The target was an HTH cro/C1-type domain-containing protein.

Target sequence: MLNNLEEVRKEKNVSLVDMADLLGVKYQTVREKISGDSDFKFGEALAIQETFFPEYEIKFLFTRKKEEVNQ

Starting nanobody (VHH), numbered sequentially along the chain: EVQLVESGGGLVQPGGSLTLSCAASGFTLGDYDVAWYRQAPGKKRELVAGISSSGSTAYMDSVKGRFTISRDNAKNSVYLQMNSLRAEDTAVYYCATGYSDDGSGYDPFNFDLWGQGTLVTVSS

Backbone model:
């Protein structure tokens, strides 16, 4: 789950449909990439950050925080 | 053989400028996304800037307005123009691309082809 991206996009009212339209993919494809069933490509991440979230660093938005948690 | 080669590093005074180059051989770099990373002594490697195959760009906050990433597909190269350099920019700079023939990362930052790095030293 891309938790940071989800928090930021909801706060800024950017929908999954908005992101899908930008990338030229289906809504379900974006949902799968966010959940971790597949990944955004680096270029897709750049386009999303440049378009919707330019004030956030791309690594913050698109790194799945492994919690370091279960060690 | 397939490789990336960085060049353009050196010693520069604060406020100065350098242009880093990342030249690819053995494949068409223009088909791939490219990132510049840097690693300072005692620190983790960090993303500096990226450029997609379609020209989208991103920068870490501390370099926005000072660094510019660009691409010249005719020269099979990507560049990082670094202006207004500061001591904290001192690091080894690497270019990387997702040239993997498997394309299998779970992470958009999973780059499988890296250059050897070029040292940038900003001395006050």
């Amino acid at each position: 789950m891309l938790n940071n991206l989800e928090e930021v996009r909801k706060e800024k009212n950017v929908s999954l449909v908005d992101m899908a339209d930008l990338l030229g993919v289906k809504y379900q494809t974006v949902r799968e990439k966010i959940s971790g069933d597949s990944d955004f490509k680096f270029g897709e991440a750049l386009a999303i950050q440049e378009t919707f979230f330019p004030e956030y660093e791309i690594k913050f938005l698109f790194t799945r925080k492994k919690e370091e948690v279960n060690q | 053989e397939v490789q990336l080669v960085e060049s353009g590093g050196g010693l520069v005074q604060p406020g100065g400028s350098l242009t880093l180059s990342c030249a690819a051989s053995g494949f068409t770099l223009g088909d791939y996304d490219v990132a510049w990373y840097r690693q300072a002594p005692g620190k983790k490697r960090e993303l500096v800037a990226g450029i997609s195959s379609s020209g989208s760009t991103a920068y870490m906050d501390s370099v926005k307005g000072r660094f510019t990433i660009s691409r010249d597909n005719a020269k099979n190269s990507v560049y990082l123009q670094m202006n207004s350099l500061r001591a904290e920019d001192t690091a080894v700079y690497y270019c990387a691309t997702g040239y993997s023939d498997d394309g299998s990362g779970y992470d958009p930052f999973n780059f499988d082809l890296w250059g050897q790095g070029t040292l940038v030293t900003v001395s006050s």

Every structure and every effect on binding below was computed, and none was measured.

Against the starting design, P108R was predicted to make a poorer binder. The binder's P108, in CDR3, had only grazed target F40, K41, F42 and F62, and with arginine there the complex could not be placed reliably. A long, positive side chain probably suited this largely aromatic patch badly. The starting design remained the current lead.

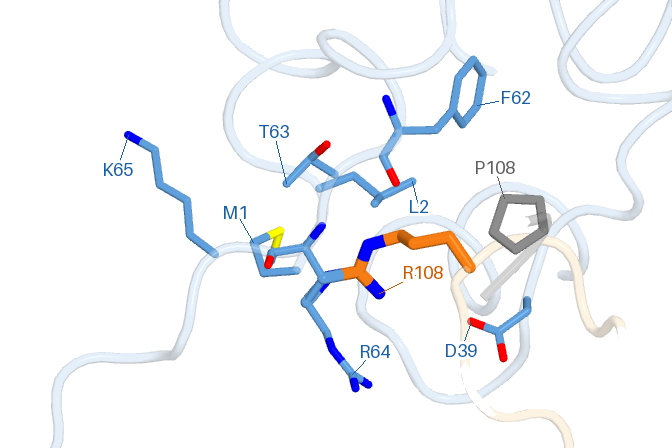
P108R, with the old side chain in gray, the new one in orange and target residues, including D39, F62, T63 and R64, in blue. These views use one predicted model apiece and draw its polar contacts as dashes; the discussion ignores those that don't recur across predictions.

D107S seemed to hurt predicted binding. The binder's D107, in CDR3, had made a backbone hydrogen bond to target D39, and the mutant had no dependable pose. Serine keeps the same backbone groups, so the aspartate may have mattered indirectly, by helping to shape the loop.

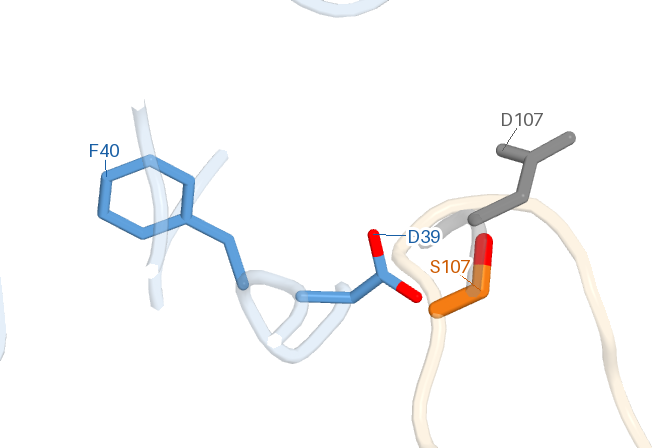
D107S beside target D39 and F40.

With D33F and F109V together, the modelled grip on the target was far looser than before. The binder's D33, in CDR1, had rested against target F42 and G43 and hydrogen-bonded to the G43 backbone, while its F109, in CDR3, had lain among target F42, I58, K59 and F62. Phenylalanine cannot supply aspartate's hydrogen bond, and valine fills much less space than a ring. No convincing pose emerged, and either edit could have been responsible.

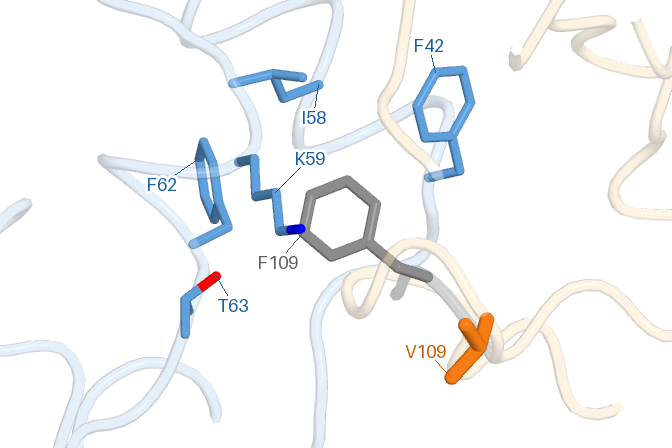
F109V among target F42, I58, K59, F62 and T63.

Per the prediction, A35F with D107H appeared to compromise binding severely. The binder's small A35, in CDR1, had sat against target F42, where a phenyl ring may have had no room. Histidine might also have disturbed the backbone bond from binder position 107 to target D39. The mutant's placement was uncertain, and the two effects could not be separated.

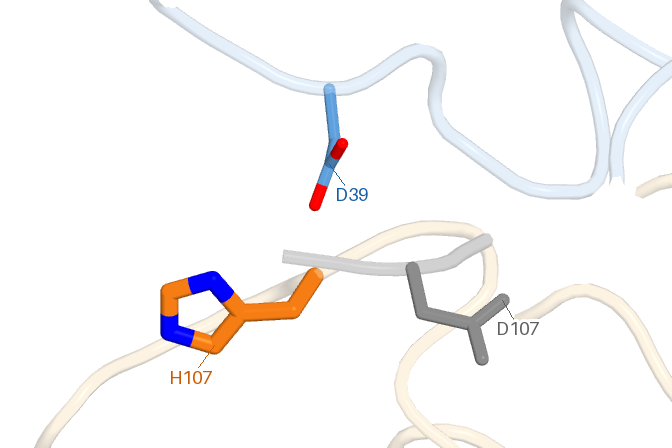
D107H near target D39, with the mutant laid onto the earlier design's pose.

Introduced into the binder, I51Y gave a predicted affinity that was badly compromised. I51, in CDR2, had made only glancing contact with target F42 and L46, so lost contacts hardly explained why the mutant found no settled pose. This position usually points into the nanobody's own core, and a bulky tyrosine may have distorted the loop.

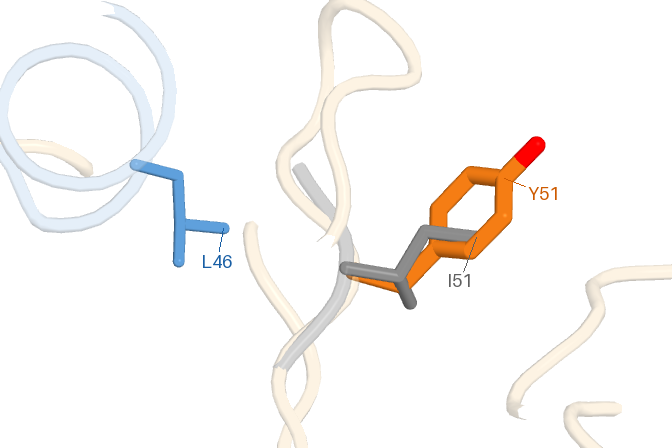
I51Y near target L46, overlaid on the earlier design's pose.

In the D33H mutant, the binder's computed hold on the target was much weaker. Aspartate had fitted against target F42 and G43 and bonded to the G43 backbone, whereas histidine gave no trustworthy arrangement. A compact carboxylate is a good partner for an exposed backbone NH near the start of a helix, and the larger imidazole probably could not reproduce that geometry.

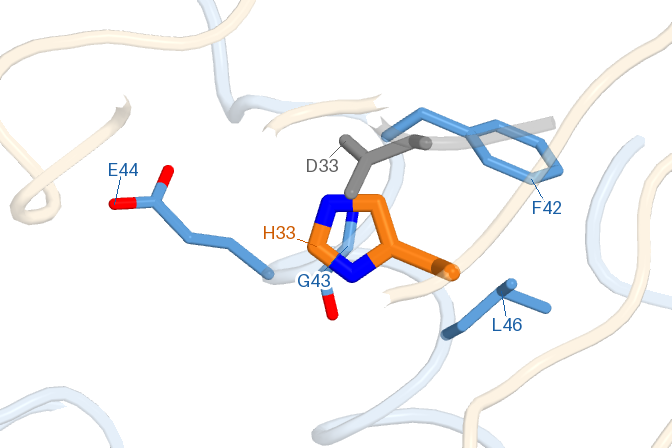
D33H beside target F42, G43, E44 and L46.

Against the current lead, F109L was predicted to leave a far poorer binder. The ring had nestled among target F42, I58, K59 and F62, and with leucine the docking became uncertain. Since leucine is also hydrophobic, this single edit suggested that the pocket needed the size and flat shape of phenylalanine as well.

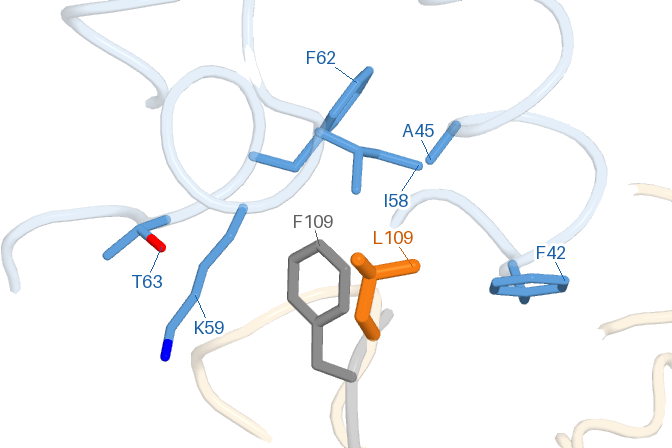
F109L among target F42, A45, I58, K59 and F62.

The pair S100D and P108V seemed to help predicted binding. Where proline had only brushed the surface, the binder's V108 packed against target F40 and F62. Elsewhere, binder S52 gained contact with target L46, and binder framework residue M60 with target E57 and K59. Position 100, in CDR3, had no lasting target contact before or after. A branched hydrophobic side chain meeting aromatic rings was the more visible explanation, but neither edit was tested alone. Both were carried forward in the current lead.

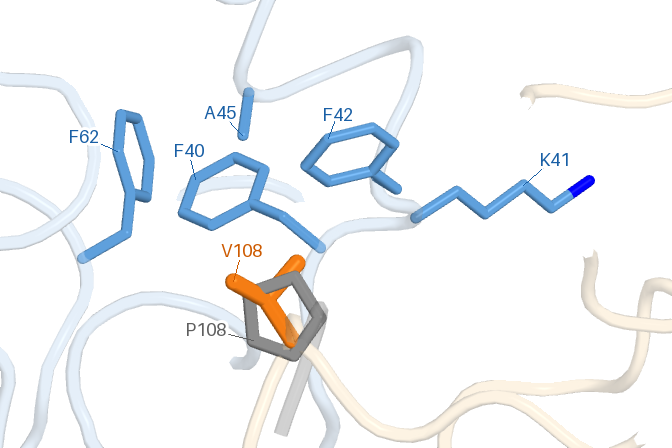
P108V beside target F40, K41, F42, A45 and F62.

The F111V mutant's predicted grip was far looser than the current lead's. The binder's F111, in CDR3, had leaned on target F42, and valine left the complex without a reliable pose. The shorter side chain probably could not reach that ring.

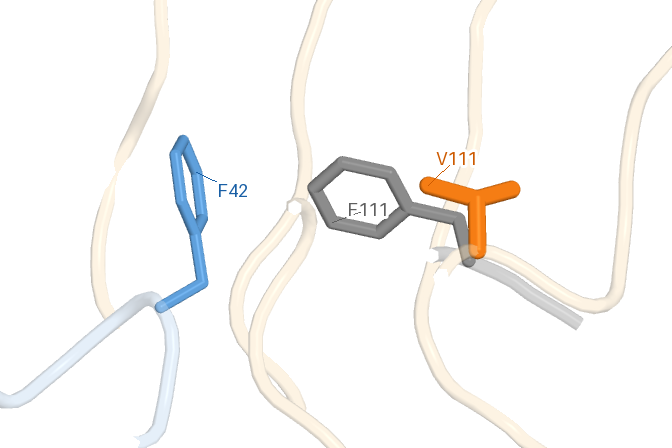
F111V near target F42, overlaid on the earlier design's pose.

Per the calculation, F111N appeared to compromise binding heavily. The aromatic contact with target F42 again gave way to an uncertain placement. With both a small hydrophobic residue and a polar amide faring badly, binder position 111 seemed to need a large nonpolar surface.

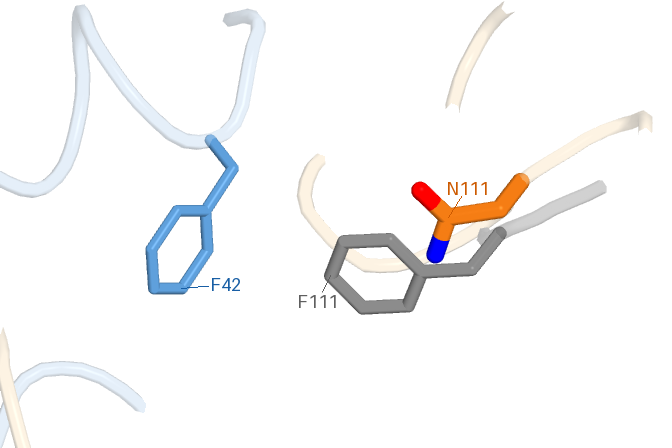
F111N beside target F42.

Introduced together, V108A and F111N gave a computed affinity that was sharply reduced. Alanine trimmed the binder side chain that had met target F40 and F62, while asparagine removed the ring that had met target F42. No clear pose remained. F111N had been very damaging alone, so this mutant said little about alanine at position 108.

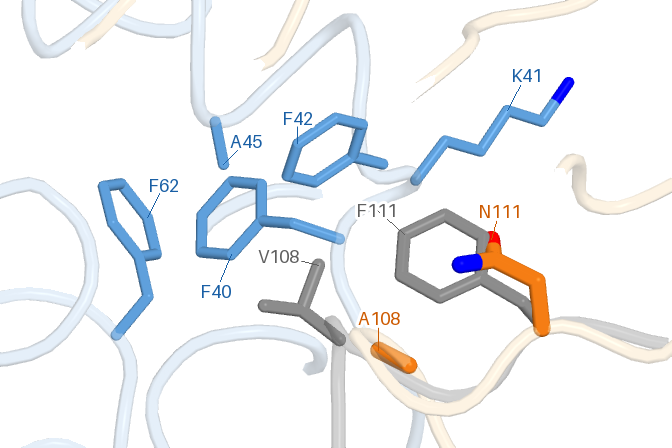
V108A and F111N near target F40, F42 and F62, overlaid on the earlier design's pose.

In the mutant carrying D100N and D107T, the predicted hold was much weaker. Binder position 100 still had no steady partner, and T107 rested against target D39 in place of the earlier backbone hydrogen bond. Binder M60 also lost target E57 and K59, and binder F109 lost target I58. A change in CDR3 shape may have spread across the interface, though it could not be assigned to one edit.

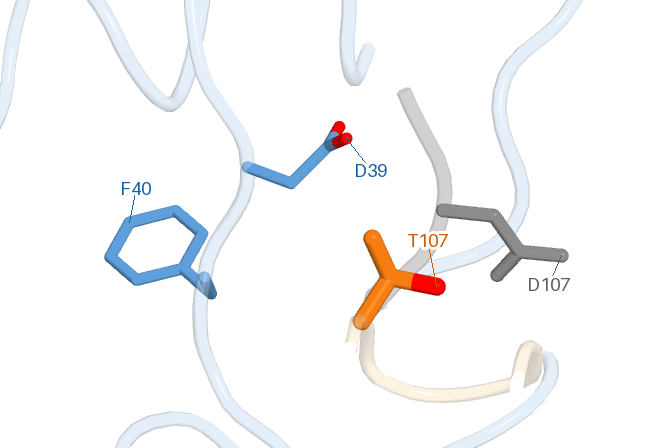
D107T near target D39 and F40, with the old binder laid onto the new pose.

Against the current lead, the CDR2 edits S53R and A58V were predicted to make a poorer binder. S53 had no regular target contact, whereas R53 brought a positive charge close to target K41. Binder V58 kept alanine's contact with target I58 and added L46, but binder M60 came away from target E57 and K59, and binder D61 lost its backbone bond to E57. Charge repulsion, wedging by the larger valine, or both may have outweighed the added packing.

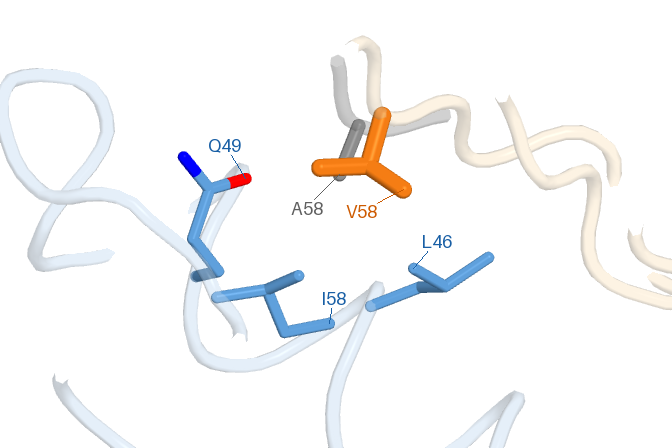
A58V beside target L46, Q49 and I58.

F109N seemed to hurt modelled binding greatly. Asparagine kept no stable contact where the binder's ring had engaged target F42, I58, K59 and F62. The contacts of binder S52 with target L46, and of binder M60 with target E57 and K59, also disappeared. As with leucine, the result suggested that the ring helped to seat the whole binding face.

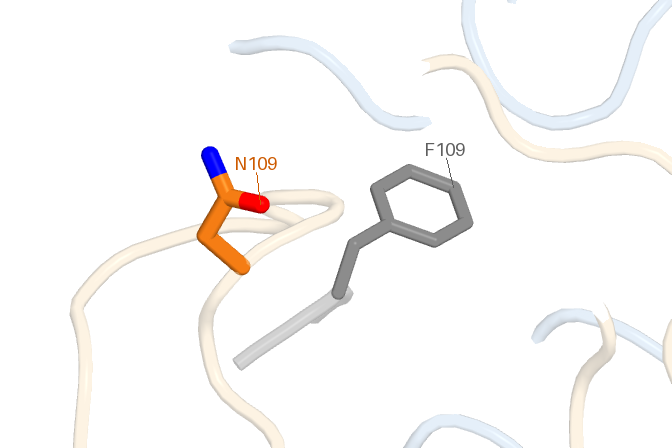
F109N, with the old binder laid onto the new pose and no target residue near enough to draw.

The D33Y mutant's expected grip was far looser than before. Aspartate's fit against target F42 and G43, including the bond to the G43 backbone, was replaced by an unresolved docking. Tyrosine can form hydrogen bonds, but its hydroxyl lies at the far end of a ring that was probably too large for this spot.

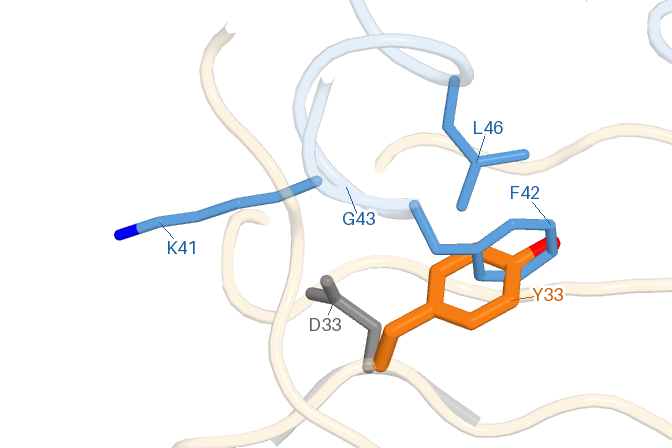
D33Y near target K41, F42, G43 and L46, overlaid on the earlier design's pose.

Per the prediction, N110D appeared to boost binding. Neither residue at this CDR3 position touched the target consistently, so the contacts did not explain the gain. Lying between the binder's F109 and F111, the aspartate may have influenced how those rings were presented. The edit joined S100D and P108V in the current lead.

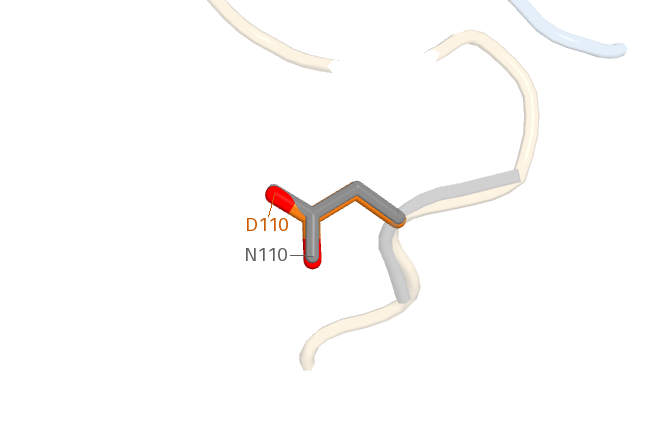
N110D, with no target residue close enough to be shown.

Introduced into that lead, D33S and D107Q gave a predicted affinity that was greatly compromised. The two binder positions had supplied hydrogen bonds to target G43 and D39, respectively, and the mutant could not be docked with confidence. Serine may have been too short to replace D33, but the accompanying glutamine left the cause open.

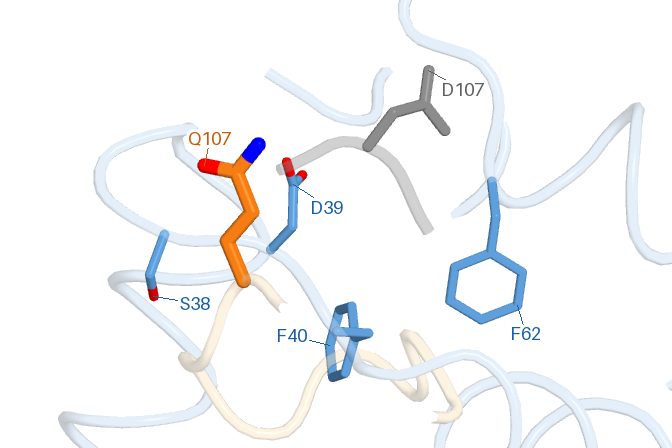
D107Q near target S38, D39, F40 and F62, overlaid on the earlier design's pose.

With V108D and F109W, the binder's computed hold was much weaker. In the current lead, V108 had contacted target F40, F42 and F62, whereas aspartate made no steady contact. Binder W109 kept target F42, I58 and F62 but exchanged K59 for A45. The binder shifted, bringing its L47 onto target F42 while losing its M60 contacts and the backbone bond from its D107 to target D39. A charge facing aromatic rings and an oversized indole were both plausible causes.

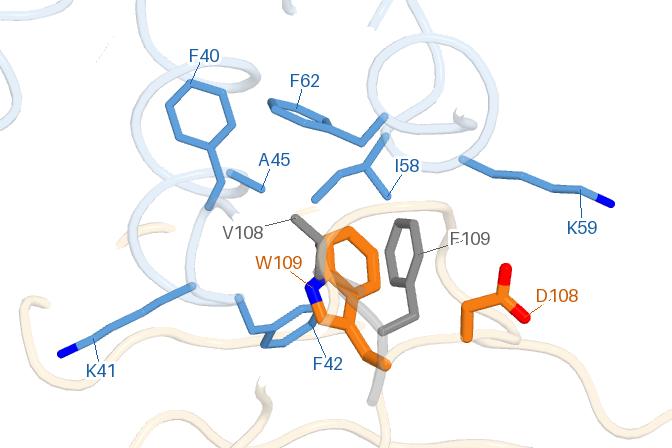
V108D and F109W among target F40, F42, A45, I58, K59 and F62.

Against the current lead, G98D was predicted to make a better binder. This CDR3 position had no persistent target contact as either glycine or aspartate, so the contacts offered no explanation. Replacing a flexible glycine may have steadied the loop. The edit was kept.

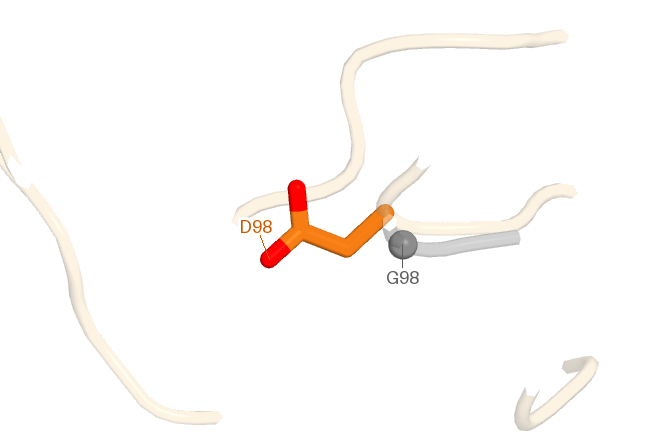
G98D, with no target residue within drawing range.

The best design overall carried G98D, S100D, P108V and N110D. It had a confidently modelled interface and was predicted to bind far better than the starting nanobody.

Final sequence: EVQLVESGGGLVQPGGSLTLSCAASGFTLGDYDVAWYRQAPGKKRELVAGISSSGSTAYMDSVKGRFTISRDNAKNSVYLQMNSLRAEDTAVYYCATDYDDDGSGYDVFDFDLWGQGTLVTVSS

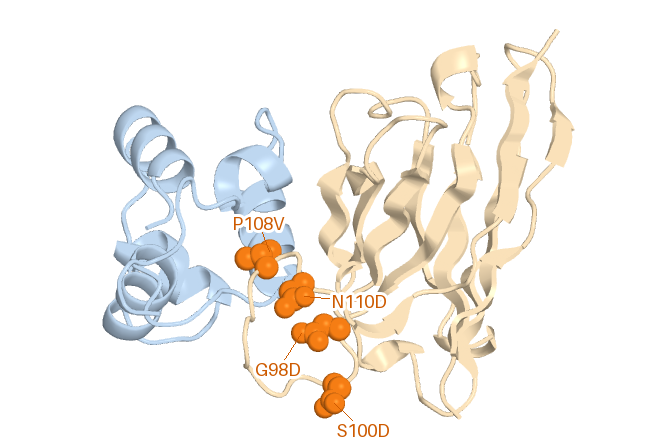
The whole final complex, with the target in pale blue, the binder in pale orange and the side chains that differ from the start as orange spheres.

The predictions favored a binder that surrounded target F42 and its hydrophobic neighbors F40, I58 and F62 with closely fitted side chains. In CDR3, that meant phenylalanine at 109 and 111 and a compact hydrophobic residue, valine, at 108. In CDR1, they favored aspartate at 33, bonded to the target G43 backbone, and probably a small residue at 35. Around this center, binder S52 and S56 met target L46, binder S56 and T57 bonded to target E50, and binder A58 touched target I58. The framework contributed too, with M60 against target E57 and K59, D61 bonded to target E57, and K64 bonded to the target P54 backbone.

Aspartate was also preferred at binder positions 98 and 110 and was carried along at 100, all without steady target contact. It was best retained at 107, although that residue's bond to target D39 was not among the final contacts. The predictions argued against shrinking either CDR3 phenylalanine at 109 or 111, placing rings at binder positions 33 or 51, and putting a charge at 108. Less certainly, because those edits came in pairs, they also disfavored bulk at 35, tryptophan at 109 and a positive charge at 53 beside target K41.